# Designing a minibinder against an EthD family reductase

The target is an EthD family reductase from Stappiaceae.

Target sequence: MSATLHVMYPTGEGLTFDHDYYAGHHMKLVRDGLGDVAESMSASRGIAGGPDIPPGYFAVFTLSVASLDVLQGALANSQAILDDIPNYYNGRPTILIGETIQ

Starting binder: SNEYYVPKFGADPAVFEFFARSNLEKGKKEGKLKEVEKRIKKDYKKFLKFSAKFDKKLEKRRKKKQ

The two are predicted to dock like this:
Amino acid sequence: MSATLHVMYPTGEGLTFDHDYYAGHHMKLVRDGLGDVAESMSASRGIAGGPDIPPGYFAVFTLSVASLDVLQGALANSQAILDDIPNYYNGRPTILIGETIQ
Amino acid sequence: SNEYYVPKFGADPAVFEFFARSNLEKGKKEGKLKEVEKRIKKDYKKFLKFSAKFDKKLEKRRKKKQ
């Protein structure tokens, strides 16, 4: 089973998200730092939470790697990526650490 | 050495605790429990420093947007 990391950026009162910075500069940092260990990675921009419902998240990032040990090592070497978050988001991301079901 | 490194992700104490507990279990199985405990104390100090820096950046950004 692979290990997964999900980084979710909730919407909320007073929260802002710089989508262009995230898609450009931040994602380049992510690919440069995590690309070698990623089995897969994706980032999605929130567009809706249902019919006529605004999205509950500005964006959701998902990373799959071979194991929890690989994830731990990847995060240990990701300080630049983590330091960059306040440059595009003024809230605290929600984190899920998981393992693949399928 | 990153074998027992504890990530500081988003200044989230729950993520820190998760990896710290995982490292203690590995250290116990490998007979390295005291070494792992010392590394967790060191990494916790780094986590606190990072968390303070992260919070400061968030406060700065929120003031700019308000």

All structures and binding effects here are computed predictions, not experimental findings.

## Step 1: Asp55 to Gln

Q: Asp55, in the binder's second helix, forms a salt bridge with target Arg92. Does Asp55 to Gln make the association less stable?

A: No, predicted stability is about the same. Gln55 hydrogen-bonds to the same arginine, suggesting that a neutral polar partner can stand in for the charge. The starting design remains the reference, the best so far on which each step builds.

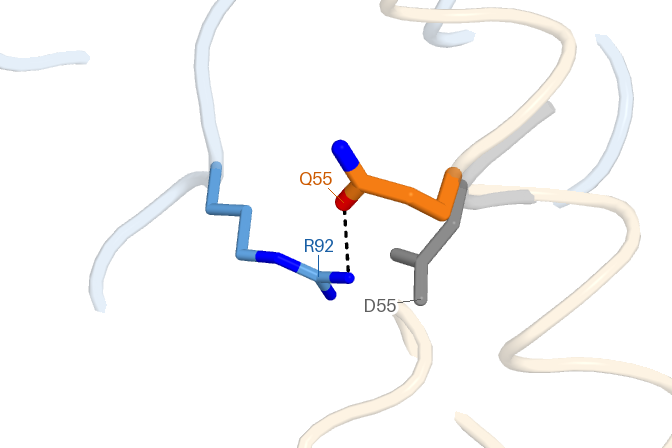
Binder Asp55 to Gln beside target Arg92, with the old side chain gray, the new one orange and the target residue blue. In every panel, a dashed line is a polar contact in that particular model; the description keeps to bonds found in a majority of the models.

## Step 2: Asp12 to Leu and Asp55 to Tyr

Q: Binder loop residue Asp12 grazes target Ile95, while binder Asp55 pairs with target Arg92. What do Asp12 to Leu and Asp55 to Tyr together do to affinity?

A: They lower predicted affinity, and the reference stays. No reliable binding arrangement emerges, so contacts cannot explain the loss, and neither substitution can be blamed alone.

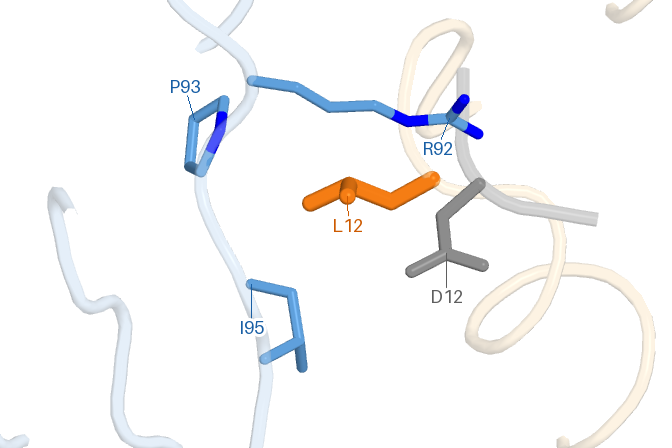
Binder Asp12 to Leu, with target Arg92, Pro93 and Ile95.

## Step 3: Asp55 to Trp

Q: Binder Asp55 to Trp replaces the acidic partner of target Arg92 with a large aromatic group. Is that a gain or a loss for binding?

A: Seemingly a loss in the prediction, which cannot place the binder with confidence. Since Gln is tolerated, bulk may be more of a problem than the missing charge. Asp55 stays.

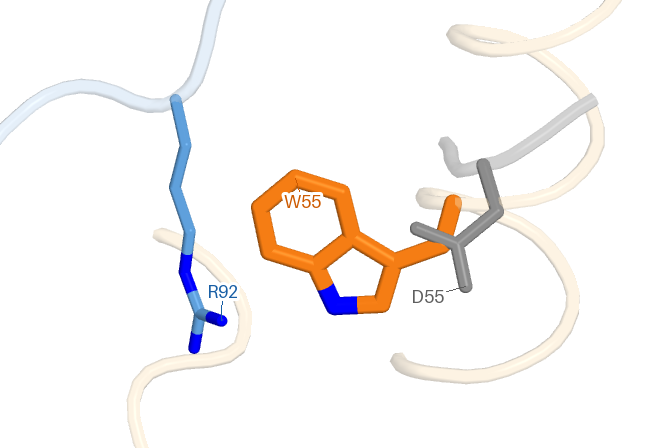
Binder Asp55 to Trp, with target Arg92.

## Step 4: Arg61 to Glu

Q: Arg61, in the binder's second helix, hydrogen-bonds to the backbone of target Asn87 and Tyr88 and lies against Tyr88, Tyr89 and Asn90. Is the Arg61 to Glu variant worse at binding than the reference?

A: No, they are predicted to be comparable, and Arg61 stays. Glu61 only brushes target Asn90, and the binder shifts. A backbone hydrogen bond forms between binder Ala11 and target Arg92, while the one between binder Tyr5 and target Gln72 disappears. The repositioning may offset what the arginine supplied.

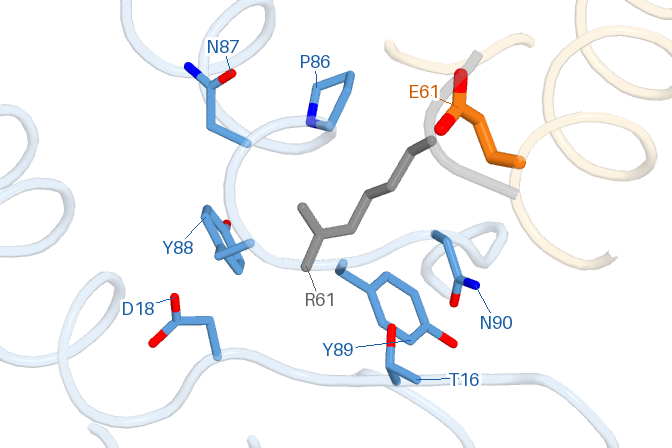
Binder Arg61 to Glu beside the target loop from Pro86 to Asn90.

## Step 5: Gly10 to Phe

Q: Binder loop residue Gly10 hardly reaches target Arg92. If Gly10 to Phe goes in, is the complex more or less stable?

A: More stable, as modelled. The ring meets target Val7, Leu82, Ile85, Pro93 and Ile95, probably burying a hydrophobic patch that glycine leaves unfilled. Phe10 joins the reference.

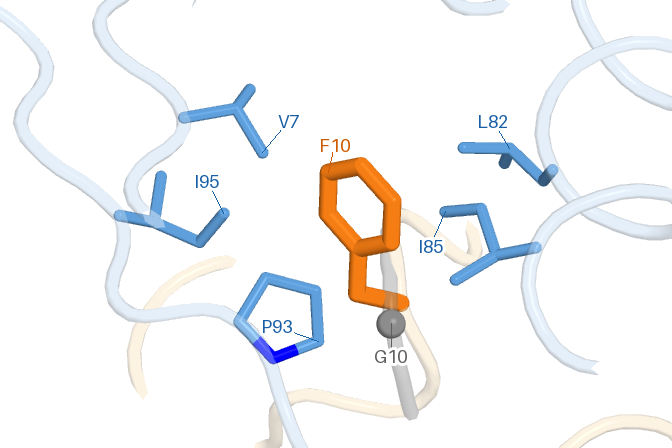
Binder Gly10 to Phe among target Val7, Leu82, Ile85, Pro93 and Ile95.

## Step 6: Lys8 to Arg

Q: Lys8, in the same binder loop, hydrogen-bonds to target Gln79. Does Lys8 to Arg make the association less stable?

A: No, computed stability is about the same. Arg8 keeps the positive charge but only skims target Gln79 and Leu82, so the hydrogen bond seems to add little here. The reference keeps Lys8.

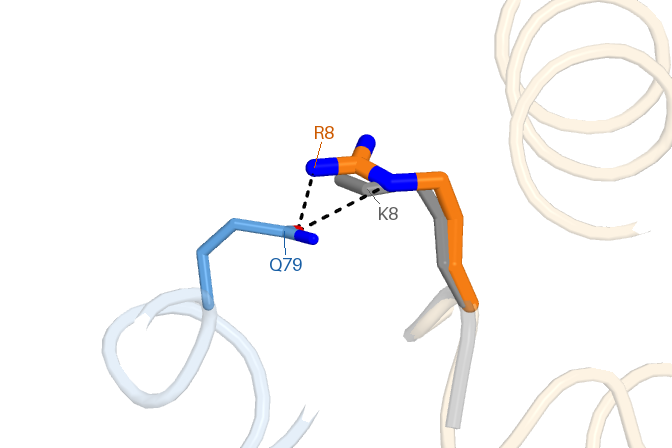
Binder Lys8 to Arg, with target Gln79.

## Step 7: Tyr5 to Phe

Q: Binder loop residue Tyr5 makes a backbone hydrogen bond to target Gln72 and rests against target Ala76. What does Tyr5 to Phe do to affinity?

A: It leaves predicted affinity essentially unchanged. Phe5 makes the same contacts, suggesting that the tyrosine hydroxyl is dispensable. The reference stays as it is.

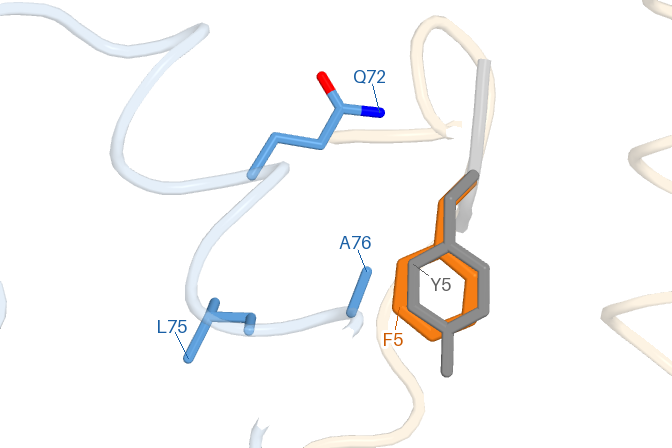
Binder Tyr5 to Phe, with target Gln72, Leu75 and Ala76.

## Step 8: Phe10 to Ile

Q: Binder Phe10 sits among target Val7, Leu82, Ile85, Pro93 and Ile95. Would you call Phe10 to Ile a gain or a loss for binding?

A: Seemingly neither; the prediction is a wash. Ile10 touches target Leu75, Leu82 and Ile95, while binder Phe9 trades target Leu5, Leu75 and Ile95 for Gln79. The patch appears to accept a sizeable hydrophobic group, aromatic or not. Phe10 stays.

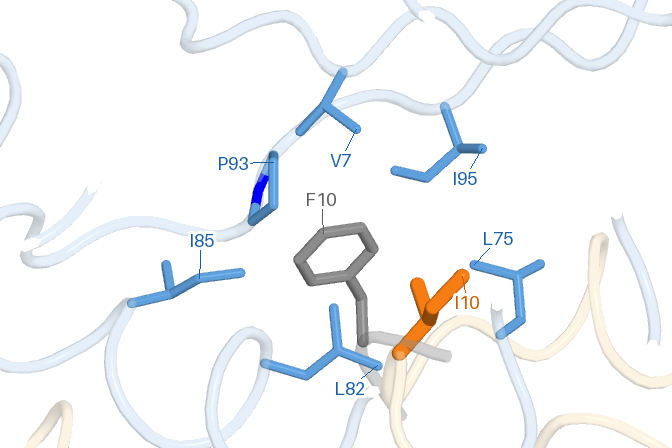
Binder Phe10 to Ile, with target residues including Leu75, Leu82 and Ile95.

## Step 9: Phe19 to Trp and Leu58 to Tyr

Q: Phe19, in the binder's first helix, contacts target Leu68, Gln72, Leu75 and Ile97. Leu58, in its second, contacts target Pro86, Asn90 and Gly91. Is a variant with Phe19 to Trp and Leu58 to Tyr worse at binding than the reference?

A: Yes, it is predicted to be worse, and neither substitution is kept. There is no trustworthy bound structure to inspect. Both side chains grow at already occupied sites, so crowding is plausible, but either could be responsible.

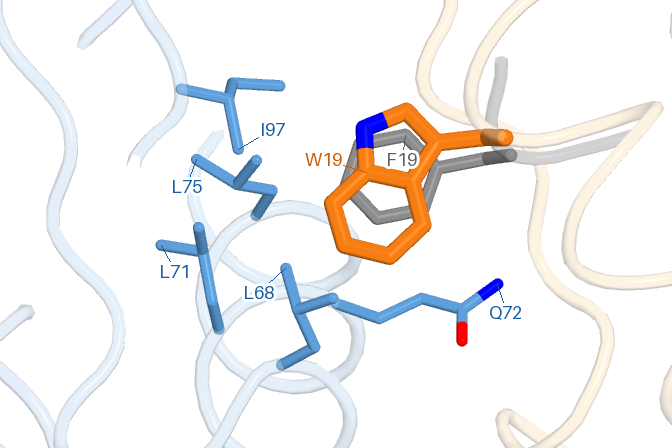
Binder Phe19 to Trp, with target Leu68, Leu71, Gln72, Leu75 and Ile97.

## Step 10: Tyr5 to Glu

Q: Binder Tyr5 touches target Ala76 and has a backbone hydrogen bond to target Gln72. With Tyr5 to Glu, is the complex more or less stable?

A: Far more stable in the prediction, and Glu5 enters the reference. Its own contacts match tyrosine's. Elsewhere, binder Phe10 gains target Leu75, binder Phe50 gains target Asp83, and binder Phe9 leaves target Leu5, Leu75 and Ile95 for Gln79.

Phe9 makes the same move in step 8 without benefit, and the contacts do not clearly explain so large a gain. Since Phe at position 5 changes little, adding charge or removing the ring may help the loop settle.

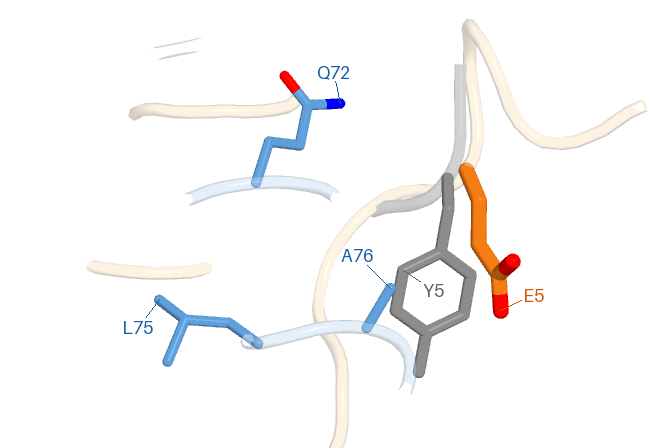
Binder Tyr5 to Glu, with target Gln72, Leu75 and Ala76.

## Step 11: Arg61 to Lys

Q: Binder Arg61 now hydrogen-bonds to the backbone of target Asn87 and leans on Tyr88 and Asn90. Does Arg61 to Lys make the association less stable?

A: Yes, the modelled association becomes far less stable. Lys61 keeps the bond to target Asn87 but touches Pro86 instead of Tyr88 and Asn90. A salt bridge between binder Lys57 and target Asp83 also goes. Positive charge alone seems insufficient; arginine's longer reach and flat tip may suit this loop better. Arg61 stays.

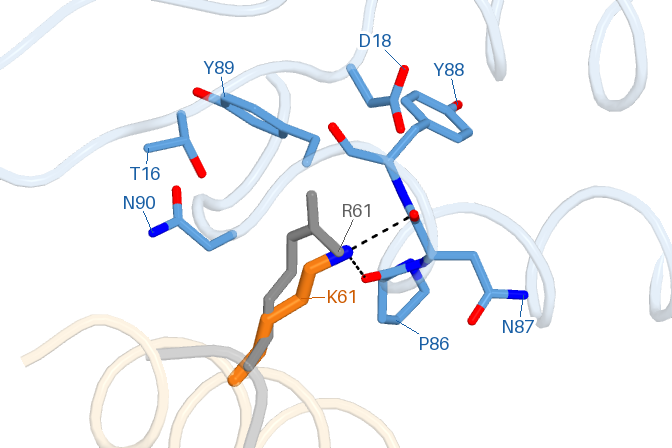
Binder Arg61 to Lys beside the target loop from Pro86 to Asn90.

## Step 12: Phe9 to Val

Q: Binder loop residue Phe9 lies against target Gln79 and Leu82. What does Phe9 to Val do to affinity?

A: It lowers expected affinity, so the reference is unchanged. Val9 contacts target Leu75, while binder Phe10 exchanges that leucine for target Ile85, and binder Lys57 loses its salt bridge to target Asp83. Valine branches close to the backbone and may force a less favorable loop shape.

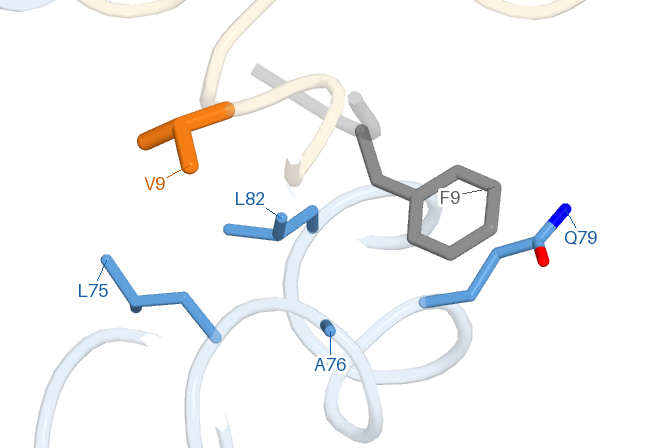
Binder Phe9 to Val, with target Leu75, Ala76, Gln79 and Leu82.

## Step 13: Ser22 to Lys

Q: Ser22, in the binder's first helix, has no lasting contact with the target. Is Ser22 to Lys a gain or a loss for binding?

A: Seemingly a gain, as computed. Lys22 lies along target Leu68, forms a salt bridge with Asp69 and hydrogen-bonds to Gln72. Binder Lys26 gives up its own bridge to that aspartate, so the benefit may come from a better-placed charge and the added contacts. Lys22 is carried forward.

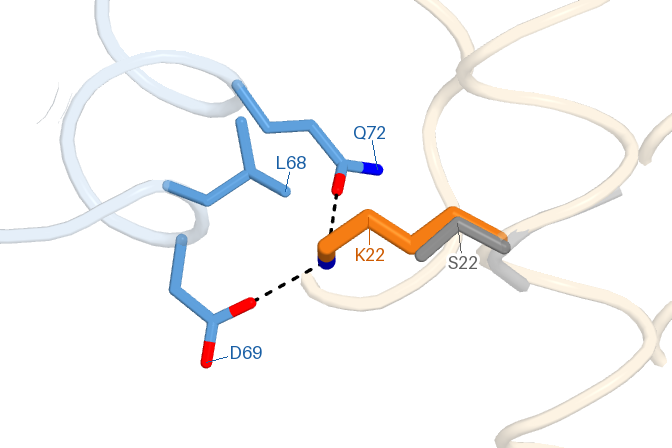
Binder Ser22 to Lys, with target Leu68, Asp69 and Gln72.

## Step 14: Phe54 to Asp

Q: Phe54, in the binder's second helix, covers target Ile85 and Pro86. Is the Phe54 to Asp variant worse at binding than the reference?

A: Yes, predicted binding is worse. Asp54 forms a salt bridge with target Arg92, but the ring's packing is gone, and binder Glu5 loses its hold on target Gln72 and Ala76. The new charge pair apparently cannot repay those losses. Phe54 stays.

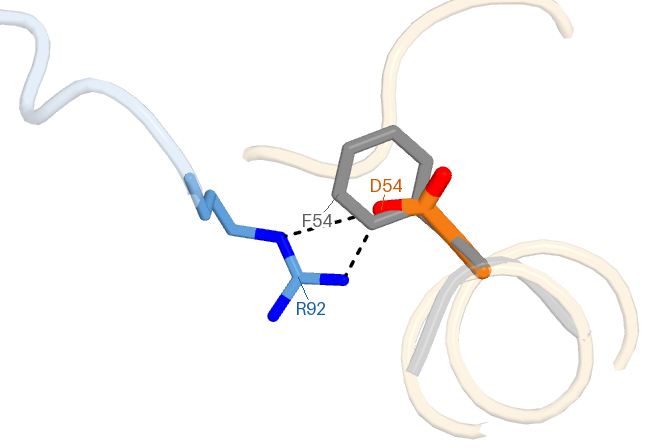
Binder Phe54 to Asp near target Arg92, with the old binder laid onto the new pose.

## Step 15: Arg61 to Ile

Q: Binder Arg61 hydrogen-bonds to the backbone of target Asn87 and Tyr88 and runs along Tyr88, Tyr89 and Asn90. If Arg61 to Ile goes in, is the complex more or less stable?

A: Far less stable, by prediction. Ile61 touches only target Pro86, and binder Phe54 loses target Ile85. A short nonpolar side chain cannot supply arginine's hydrogen bonds, which probably matters, although Glu loses them without penalty in the shifted complex of step 4. Arg61 is retained.

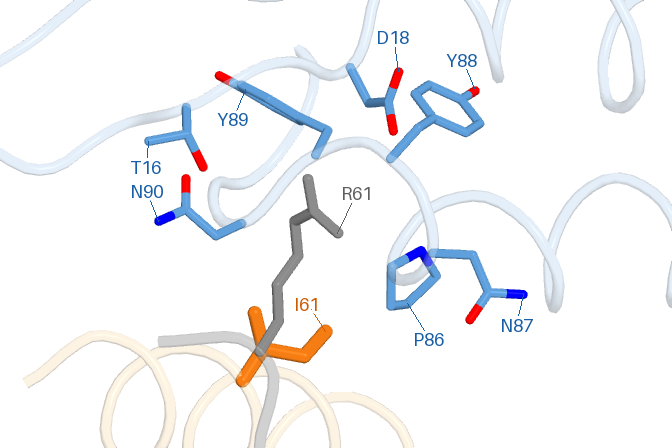
Binder Arg61 to Ile beside the target loop from Pro86 to Asn90.

## Step 16: Phe9 to Gly and Lys28 to Arg

Q: Binder Phe9 contacts target Gln79 and Leu82, while Lys28, in the binder's first helix, has no consistent target partner. Do Phe9 to Gly and Lys28 to Arg make the association less stable?

A: No, the predicted association becomes more stable, and both enter the reference. Gly9 only grazes target Leu82, and Arg28 still lacks a regular partner. However, binder Lys8, Phe10 and Phe19 gain packing against target Gln79, Ile85 and Leu71, respectively. Glycine's flexibility may let other residues fit better, though the two substitutions' effects cannot be separated.

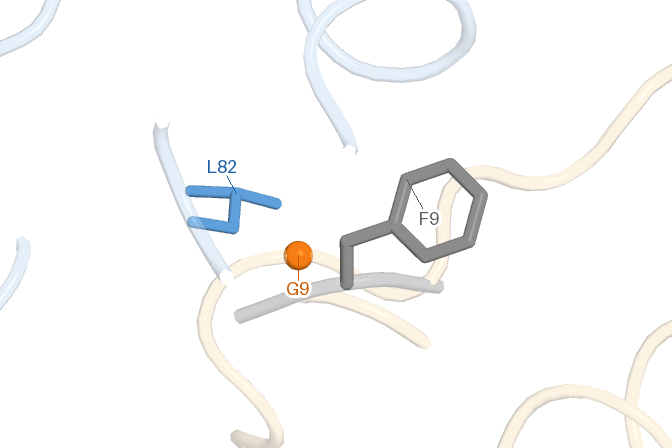
Binder Phe9 to Gly near target Leu82, with the old binder laid onto the new pose.

## Step 17: Gly9 to Val

Q: Binder Gly9 makes only glancing contact with target Leu82. What does Gly9 to Val do to affinity?

A: It lowers predicted affinity sharply, so Gly9 stays. Val9 meets target Gln79 and Leu82, but binder Lys8, Phe19 and Phe50 lose packing against target Gln79, Leu71 and Leu82, respectively. With Arg28 unchanged, the effect traces to position 9. Valine also trails the larger Phe in step 12, which points to its branched shape more than its size.

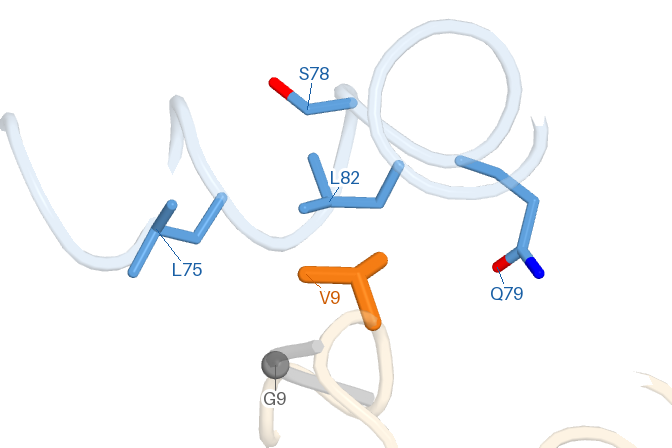
Binder Gly9 to Val, with target Leu75, Ser78, Gln79 and Leu82.

## The resulting design

The best design comes from step 16 and carries Tyr5 to Glu, Phe9 to Gly, Gly10 to Phe, Ser22 to Lys and Lys28 to Arg. It is predicted to bind far better than the start, with a confidently modelled interface.

Final binder: SNEYEVPKGFADPAVFEFFARKNLEKGRKEGKLKEVEKRIKKDYKKFLKFSAKFDKKLEKRRKKKQ

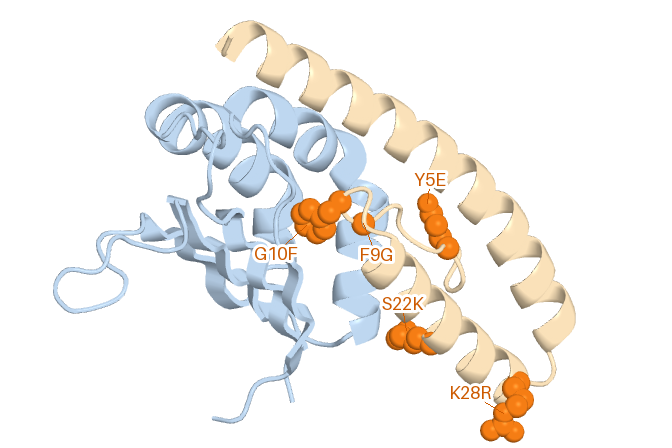
The whole final complex, with the target pale blue, the binder pale orange and side chains that differ from the start as orange spheres.

## What this target wants from a binder

In the binder's loop, the predictions favor a substantial hydrophobic side chain at position 10, Phe or Ile, against the target patch around Leu75, Leu82 and Ile95. They also favor Glu over an aromatic residue at position 5, for unclear reasons, and Gly at position 9, tested only alongside Arg28.

In the first helix, the favored design covers the area around target Leu68, Leu75 and Ile97 with binder Phe18 and Phe19. A long, positive Lys at position 22 reaches target Asp69 and Gln72.

In the second helix, the predictions favor Phe54 against target Ile85 and Pro86, Asp or Gln at position 55 facing target Arg92, and Arg61 hydrogen-bonded to the backbone of target Asn87 and Tyr88.

They argue against Val at binder position 9, Asp at 54, Trp at 55, and Lys or Ile at 61. The binder pairs Leu12 with Tyr55 and Trp19 with Tyr58 are disfavored too. A new contact is worth judging by what it costs elsewhere: Asp54 and Val9 each find target partners while predicted binding falls.